The target is an ISAs1 family transposase from the bacterium *Allofrancisella inopinata*, or possibly one domain of it. Transposases are enzymes that move segments of DNA.

Target sequence: MSTKATASIFHHFEQVSDPRINRKKRHKLIDIFFMTITAVICGANNWVMIEEFCKSKEEWLNNILDLENGIPSHDTFGRVFAALNTQEFIECFNQWMKDI

The binder is a nanobody, a single antibody domain that usually grips its target through three loops, CDR1, CDR2 and CDR3.

Starting nanobody sequence: QVQLQESGGGLVQAGGSLKLSCTASGLDLDYHIVGWFRQIARKKREFVASIYWYNGSTNYLDSVKGRFIISRDDAKNTLYLQMNSLKPEDTAVYYCAAVRASYGSLSLENAKYWGQGTQVTVSS

Predicted structure:
Amino acid sequence: MSTKATASIFHHFEQVSDPRINRKKRHKLIDIFFMTITAVICGANNWVMIEEFCKSKEEWLNNILDLENGIPSHDTFGRVFAALNTQEFIECFNQWMKDI
Amino acid sequence: QVQLQESGGGLVQAGGSLKLSCTASGLDLDYHIVGWFRQIARKKREFVASIYWYNGSTNYLDSVKGRFIISRDDAKNTLYLQMNSLKPEDTAVYYCAAVRASYGSLSLENAKYWGQGTQVTVSS
């Protein structure tokens, strides 16, 4: 997948509502999306594998995202995605897939 | 080593045109928003224009909209600012700046990388 395709994630997913009510957010929602999407494309199929992928690619991710708080735990990924508006996310994902 | 290098500043008469360049090294620009700020004497830097590198989407300060055109050349890693219909009020040091695209916009508060600036002087 090309650099331009991965960069387009920031455009396509920026409108998804952040379900977290708490203002103590260690990771931006768009960063969580970028990490999850790239991990899944690279073969991760559960939250533990997503965390493992992200930790193995932390240098690359930091060059793109500026991760002040490192890589989220698999529990953080899971909680955020369990609370998302799934229709918003799915619509963004479908549009992104059409454009790449 | 990230570097942003501006060039193209100078003295121009009011109503004239000038084109600024900014060459970037050490960044993967497709993951950045890149743009221009200016500092009028004794004032804080103000946003002028920005571009999302990967798709070319632009944003402008209202007072320059229609007169200034931001663009980029991906092959040369070079950002441009074409400044037309220049006014004495446009006199400033112009700075190139960048932030990671994940921040959603380029602002004085979030800009991470800065050039050293190039002087533009518009005579009346």

Residues are numbered sequentially along each chain as shown, not by an antibody scheme. No binding was ever tested in a laboratory: the structures and the outcomes below are all computed.

In the starting model, the nanobody sat against target helices near the start of the chain and around residue 60. Its CDR1 residue Tyr31 lay at the centre, against the target's Thr3, Thr6, Ala7, Phe10, Phe34 and Ile64, with a hydrogen bond to Thr6. Beside it, the binder's Asp30 and Asp74 formed salt bridges with the target's Lys4. In CDR2, Tyr54 rested on Ala7, Ser8 and His11. In CDR3, Ala101 and Ser102 met Phe10, while Arg100 covered Asn63, Ile64, Leu65 and Asp66 and its side chain hydrogen-bonded to the backbone of Asn63. At the far edge, Tyr103 hydrogen-bonded to Asp66 and Lys112 formed a salt bridge with it. The target therefore offered a greasy centre flanked by a positive charge, Lys4, and a negative one, Asp66. This design was the first incumbent.

## Trial 1: Tyr31 to Asp

The first mutation replaced the central CDR1 tyrosine of the binder with aspartate. It is predicted to be very harmful, and the incumbent stayed in place. Tyr31 had touched six target residues, among them Phe10, Phe34 and Ile64. With Asp31 the model could not settle on a reliable placement, so no new contacts can be read. A likely reason is that a small, negatively charged side chain is poorly suited to a largely nonpolar surface.

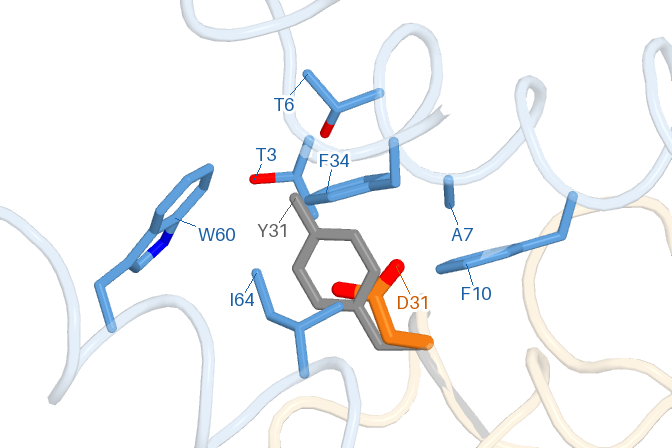
Tyr31 to Asp, with the old side chain in gray, the new one in orange and target residues including Thr6, Phe10, Phe34 and Ile64 in blue; the variant is laid onto the earlier design's pose. Throughout, dashed lines are the polar contacts of just the one model drawn; the text goes by what most predictions agree on, which may be fewer bonds.

## Trial 2: Tyr31 to Gln

Here the same tyrosine became glutamine, which is polar but uncharged. Predicted binding was far weaker than the incumbent's, and the mutation was not kept. Glutamine can form hydrogen bonds, as Tyr31 did with the target's Thr6, but it has no aromatic ring to lay against Phe10, Phe34 and Ile64. The model again gave no dependable arrangement. Removing the charge was not enough, which suggests that a polar chain is a poor replacement for the ring here.

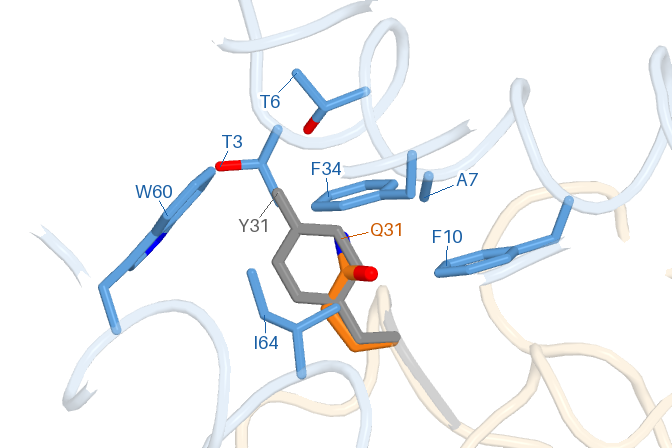
Tyr31 to Gln, laid onto the earlier design's pose, near the target's Thr3, Thr6, Phe10, Phe34 and Ile64.

## Trial 3: Tyr31 to Ile

Isoleucine came next at position 31, a nonpolar side chain without a ring. Predicted affinity was lower, though the drop was not among the large ones, and the incumbent remained. Tyr31 had combined broad contact with a hydrogen bond to the target's Thr6, and isoleucine can supply only greasy contact, over a smaller area. No trustworthy pose emerged to show what it touched. The result hints that being nonpolar does not by itself replace the large, flat tyrosine.

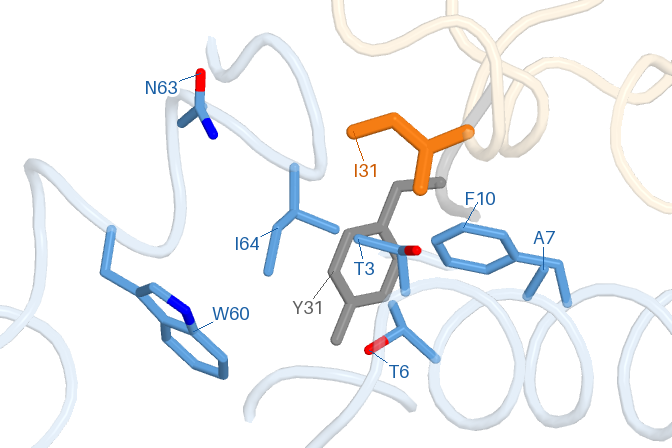
Tyr31 to Ile, near the target's Thr3, Thr6, Ala7, Phe10 and Ile64.

## Trial 4: Ser102 to Gln

This trial moved to CDR3, where the binder's small Ser102 lay against the target's Phe10. It was changed to glutamine, which is longer but still polar. The mutation is predicted to be harmful, and the incumbent was retained. The model lost confidence in how the two proteins fit together, so the fate of the Phe10 contact is unknown. One plausible reading is that the longer side chain was hard to accommodate where serine had fitted closely.

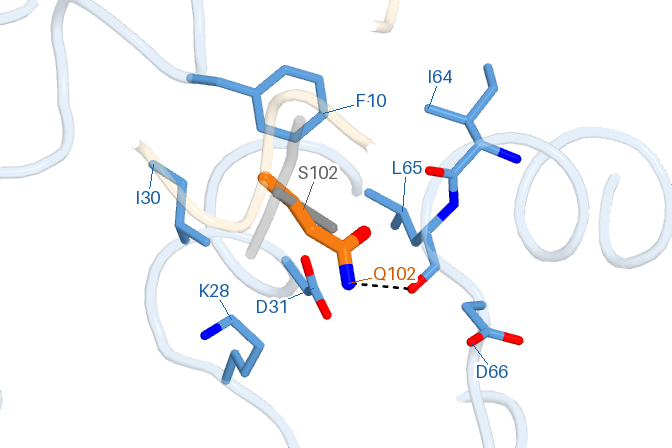
Ser102 to Gln, near the target's Phe10, Lys28, Ile64, Leu65 and Asp66.

## Trial 5: Tyr103 to Pro

Next to it in CDR3, Tyr103 hydrogen-bonded to the target's Asp66 at the edge of the interface. The mutation put proline there. Predicted binding became far weaker, and the incumbent was unchanged. Proline has neither the hydroxyl group nor the ring of tyrosine, and it also stiffens the backbone. The model found no convincing placement for this variant. The loss of side chain and the altered loop came together, so the trial cannot say which mattered more.

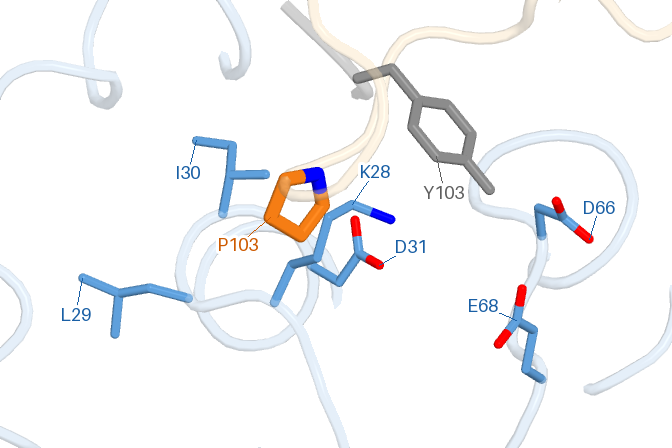
Tyr103 to Pro, laid onto the earlier design's pose, near the target's Lys28, Asp31 and Asp66.

## Trial 6: Tyr31 to Arg

Back in CDR1, Tyr31 was replaced by arginine, which is long and positively charged. This too is predicted to be very harmful, and the incumbent was kept. Arginine has the reach that aspartate lacked, but its charge would have to sit among the target's Phe10, Phe34 and Ile64, with Lys4 also in the neighbourhood. No stable pose was predicted. Length alone evidently did not rescue this position, and the charge is a reasonable suspect.

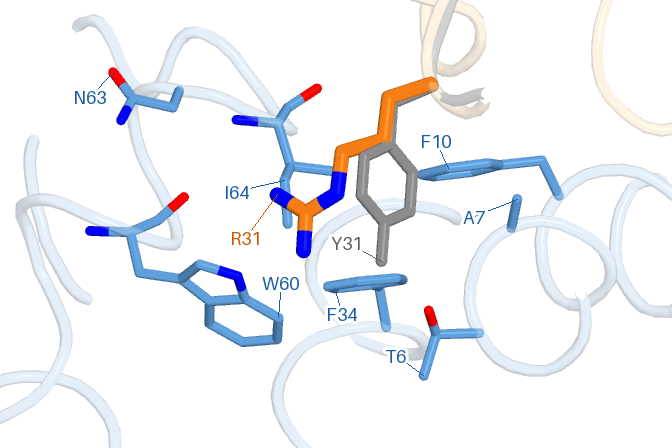
Tyr31 to Arg, laid onto the earlier design's pose, near the target's Thr6, Ala7, Phe10, Phe34 and Ile64.

## Trial 7: Tyr31 to Thr

Threonine, small and uncharged with a hydroxyl group, was then tried at position 31. Predicted affinity was far lower than the incumbent's, so the mutation was dropped. A hydroxyl was still present, but the ring that had covered the target's Ala7, Phe10 and Ile64 was gone. Once more the model offered no binding arrangement worth reading. Threonine was probably too small to fill the space that tyrosine had occupied.

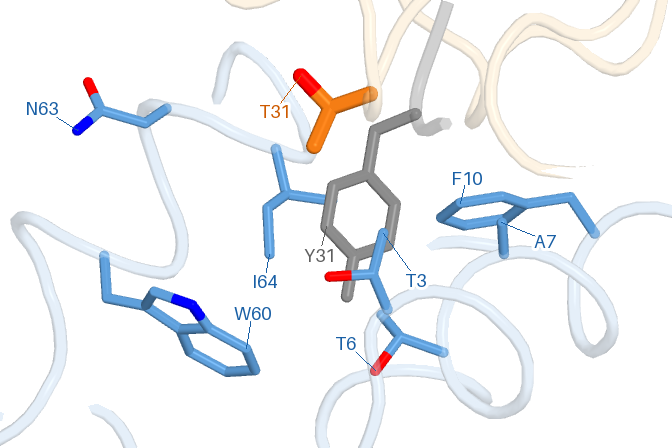
Tyr31 to Thr, near the target's Thr3, Thr6, Ala7, Phe10 and Ile64.

## Trial 8: His32 to Phe

The neighbouring CDR1 residue, His32, had no lasting contact with the target. It was changed to phenylalanine, swapping a polar ring for a nonpolar one. The mutation is predicted to be very helpful, and it was carried forward as part of a new incumbent. Phe32 made no lasting contact with the target either. The one recorded gain was nearby, where the binder's Asp30 now hydrogen-bonded to Thr3. That single contact hardly accounts for so large an improvement. Phe32 may have acted indirectly, by steadying the loop, but the contacts do not show this.

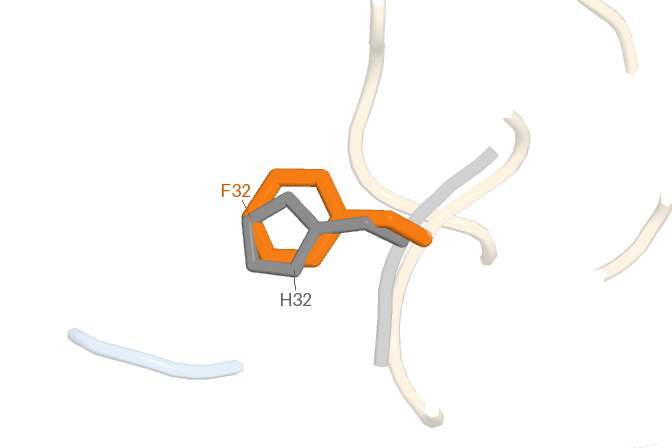
His32 to Phe, with no target residue close enough to be drawn.

## Trial 9: Tyr31 to Phe

With Phe32 in place, Tyr31 was changed to phenylalanine, which keeps the ring and removes only the hydroxyl. The mutation is predicted to be harmless: it scarcely moved the predicted affinity, and the incumbent stayed. Phe31 still lay against the target's Thr3, Thr6, Ala7 and Ile64. The hydrogen bond to Thr6 disappeared, as did the one between Asp30 and Thr3. Since little changed overall, the aromatic ring appears to matter more at position 31 than the hydroxyl.

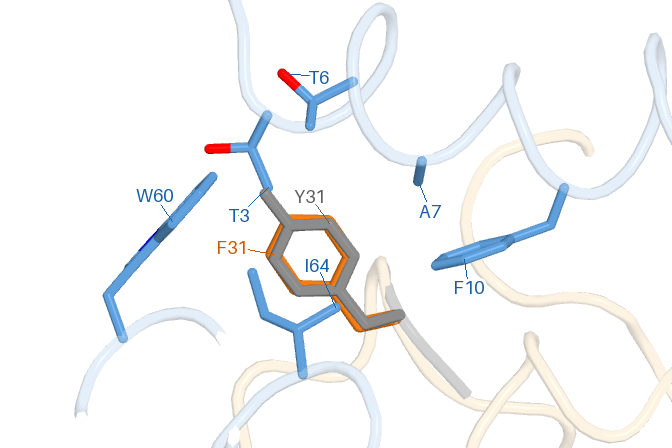
Tyr31 to Phe, near the target's Thr3, Thr6, Ala7, Phe10 and Ile64.

## Trial 10: Gly104 to Asp

In CDR3, Gly104 came only glancingly near the target's Glu14. The mutation gave this position a negatively charged aspartate. Predicted binding was about as strong as before, and the incumbent was not replaced. Asp104 formed no steady contact with the target, while the side chain of the binder's Arg100 gained a hydrogen bond to the backbone of Asn62. That gain brought no visible benefit. Position 104 probably lies too far out for its side chain to count for much.

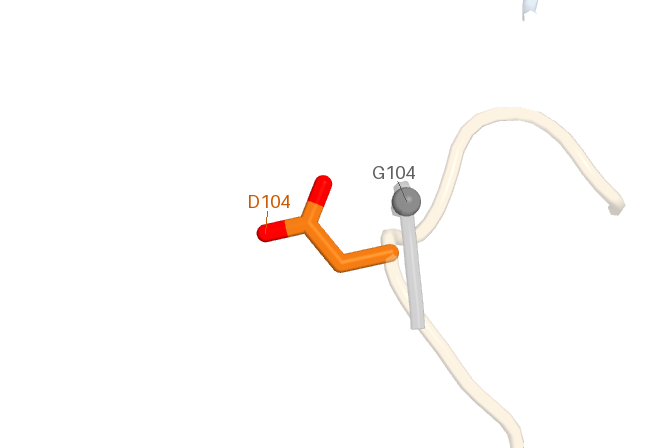
Gly104 to Asp, with no target residue close enough to be drawn.

## Trial 11: Asn55 to Tyr

Asn55 of CDR2 just grazed the target's His11. It was replaced by tyrosine, a far larger side chain with an aromatic ring. The mutation is predicted to be very harmful, and the incumbent held. The model no longer produced a dependable pose, so it is unclear whether Tyr55 met His11 at all. The added bulk may have been difficult to fit at this spot. An aromatic ring, then, was no general remedy.

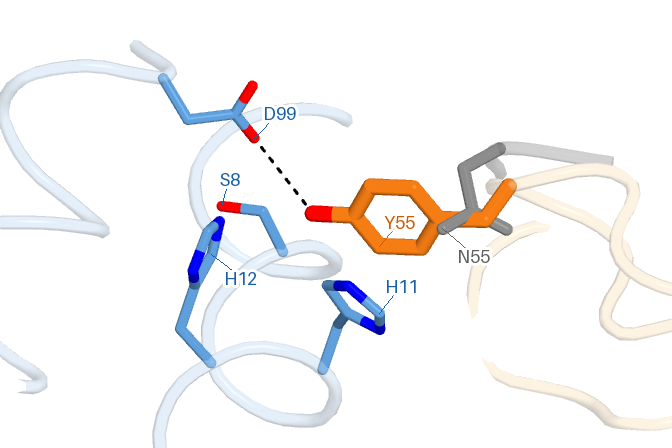
Asn55 to Tyr, near the target's Ser8, His11, His12 and Asp99.

## Trial 12: Ala101 to Leu

Ala101 in CDR3 rested its small side chain against the target's Phe10. Leucine, also nonpolar but larger, took its place. Predicted affinity was much higher, and Leu101 joined Phe32 in the new incumbent. The contact with Phe10 was kept, and the target's Ala7 was now covered as well. A larger nonpolar side chain suits this greasy patch, which is the likeliest source of the gain.

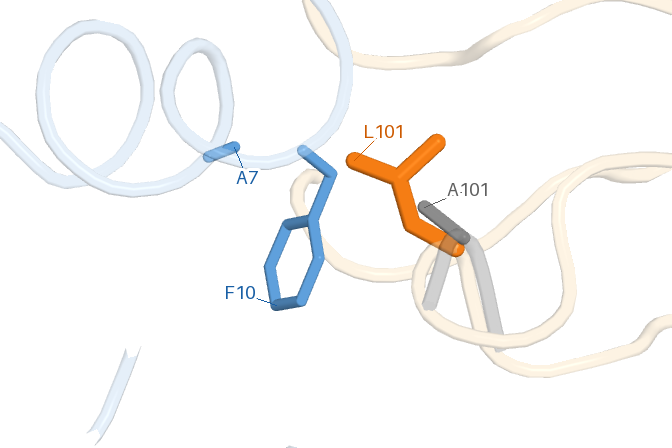
Ala101 to Leu, against the target's Ala7 and Phe10.

## Trial 13: Arg100 to Thr

In the incumbent, Arg100 of CDR3 touched the target's Ile64, Leu65 and Asp66, formed a salt bridge with Asp66, and hydrogen-bonded through its side chain to the backbone of Asn63. The mutation exchanged it for the much smaller, uncharged threonine. Predicted binding was stronger, and Thr100 was carried forward. Its side chain hydrogen-bonded to the backbone of Ile64 and rested on that residue. Elsewhere, the binder's Ser102 gained a hydrogen bond to Lys28, and Lys112 now lay against Asp66. Arginine's salt bridge may have been partly redundant, because Lys112 could also pair with Asp66.

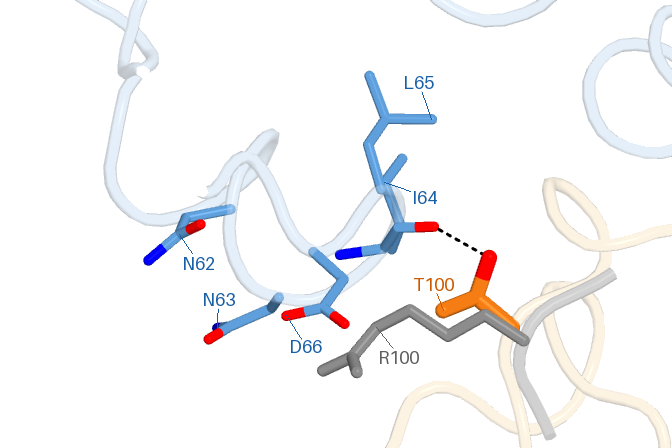
Arg100 to Thr, near the target's Asn62, Asn63, Ile64, Leu65 and Asp66.

## Trial 14: Tyr103 to Phe

Tyr103 hydrogen-bonded to the target's Asp66 and lay against it. Changing it to phenylalanine removed the hydroxyl but preserved the ring. This is predicted to be harmless, with no real difference from the incumbent, which stayed as it was. Phe103 lost the hydrogen bond and only skimmed Lys28 and Asp66. The hydroxyl's contribution was apparently small in this setting, perhaps because Lys112 still engaged Asp66.

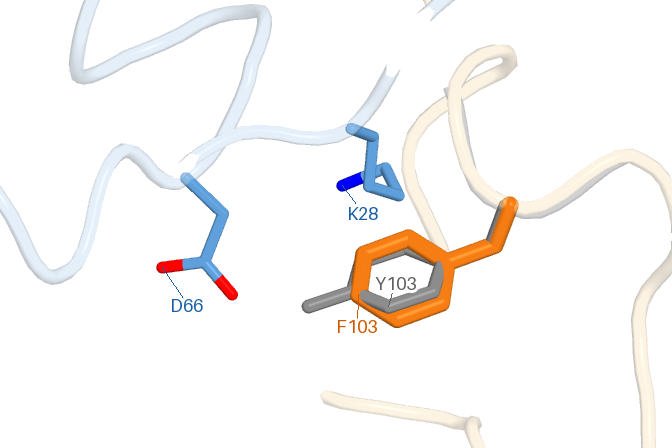
Tyr103 to Phe, near the target's Lys28 and Asp66.

## Trial 15: Trp53 to Glu

Trp53 in CDR2 came just within reach of the target's Lys4. Its replacement, glutamate, carries a negative charge that could in principle attract that lysine. Predicted affinity was lower, however, and the incumbent was kept. Glu53 made no steady contact with the target. Asp74 moved against Lys4, Tyr103 against Lys28, and the side chain of Lys112 hydrogen-bonded to the backbone of Asn62. Against these gains, Tyr31 lost its hydrogen bond to Thr6 and Tyr54 its contact with Lys4, while the binder's Arg72 no longer sat close to that like-charged lysine. With changes in both directions, the contacts do not clearly explain the decline; an opposite charge nearby was simply not enough.

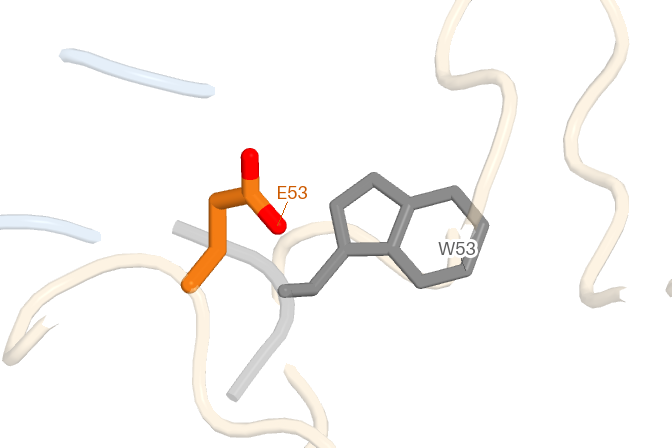
Trp53 to Glu, with the old binder laid onto the new pose and no target residue close enough to be drawn.

## Trial 16: Tyr31 to Phe

The loss of the Tyr31 hydroxyl was examined again, now beside Phe32, Leu101 and Thr100. The mutation is again predicted to be harmless, leaving binding about level with the incumbent, which was not replaced. Phe31 kept every neighbour that Tyr31 had, namely the target's Thr3, Thr6, Ala7, Phe34 and Ile64, and lost only the hydrogen bond to Thr6. This supports the earlier inference that the ring does most of the work.

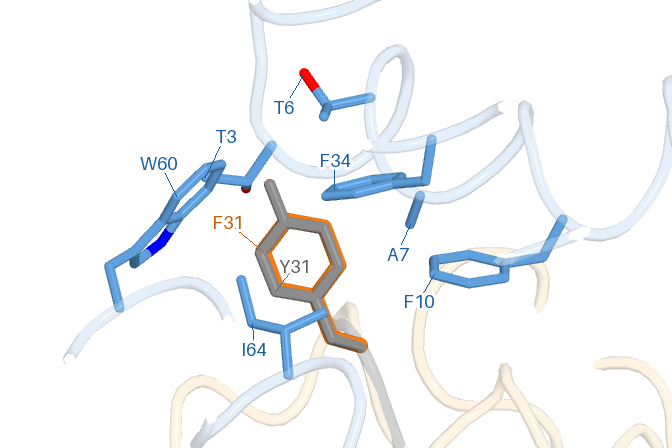
Tyr31 to Phe in the later incumbent, near the target's Thr3, Thr6, Ala7, Phe34 and Ile64.

## The resulting design

The best design carried three mutations: His32 to Phe, Ala101 to Leu and Arg100 to Thr. Its predicted binding was far stronger than that of the starting nanobody, and the model was confident in its interface.

Final nanobody sequence: QVQLQESGGGLVQAGGSLKLSCTASGLDLDYFIVGWFRQIARKKREFVASIYWYNGSTNYLDSVKGRFIISRDDAKNTLYLQMNSLKPEDTAVYYCAAVTLSYGSLSLENAKYWGQGTQVTVSS

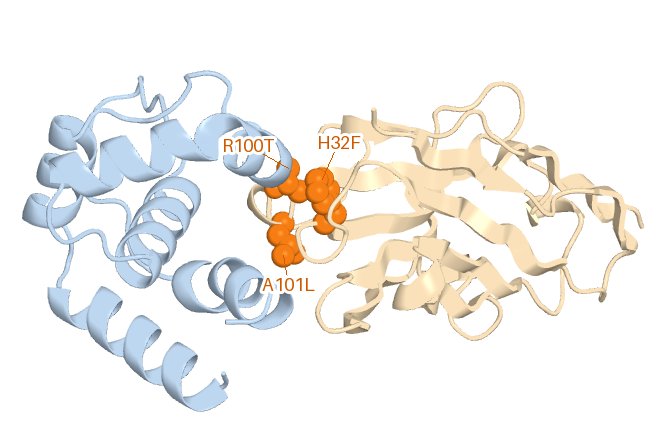
The whole final complex, with the target in pale blue, the binder in pale orange and the side chains that differ from the start shown as orange spheres.

## What this target wants from a binder

The predictions favor an aromatic residue at binder position 31, set against the target's Thr3, Thr6, Ala7, Phe34 and Ile64. Tyrosine and phenylalanine served about equally well, whereas aspartate, glutamine, arginine, threonine and isoleucine all did worse. At position 101, leucine is favored over alanine for covering Ala7 and Phe10. Phenylalanine is favored at position 32, although its contacts do not reveal why.

At the Asp66 edge, compact Thr100 is favored over arginine, with Lys112 holding the salt bridge. Position 103 tolerated the loss of its hydroxyl but not replacement by proline, though those two trials were run in different incumbents. Small Ser102 is preferred to glutamine. At the other edge, Asp30 and Asp74 supply the negative charges that meet Lys4, although neither was mutated, so their importance is inferred from contacts alone.

The predictions advise against charged or small polar side chains in the greasy centre, extra bulk at position 55, and giving up Trp53 for a negative charge. They also caution against counting contacts: some hydrogen bonds could be lost at little predicted cost, and one of the largest predicted gains came from a residue that does not steadily touch the target.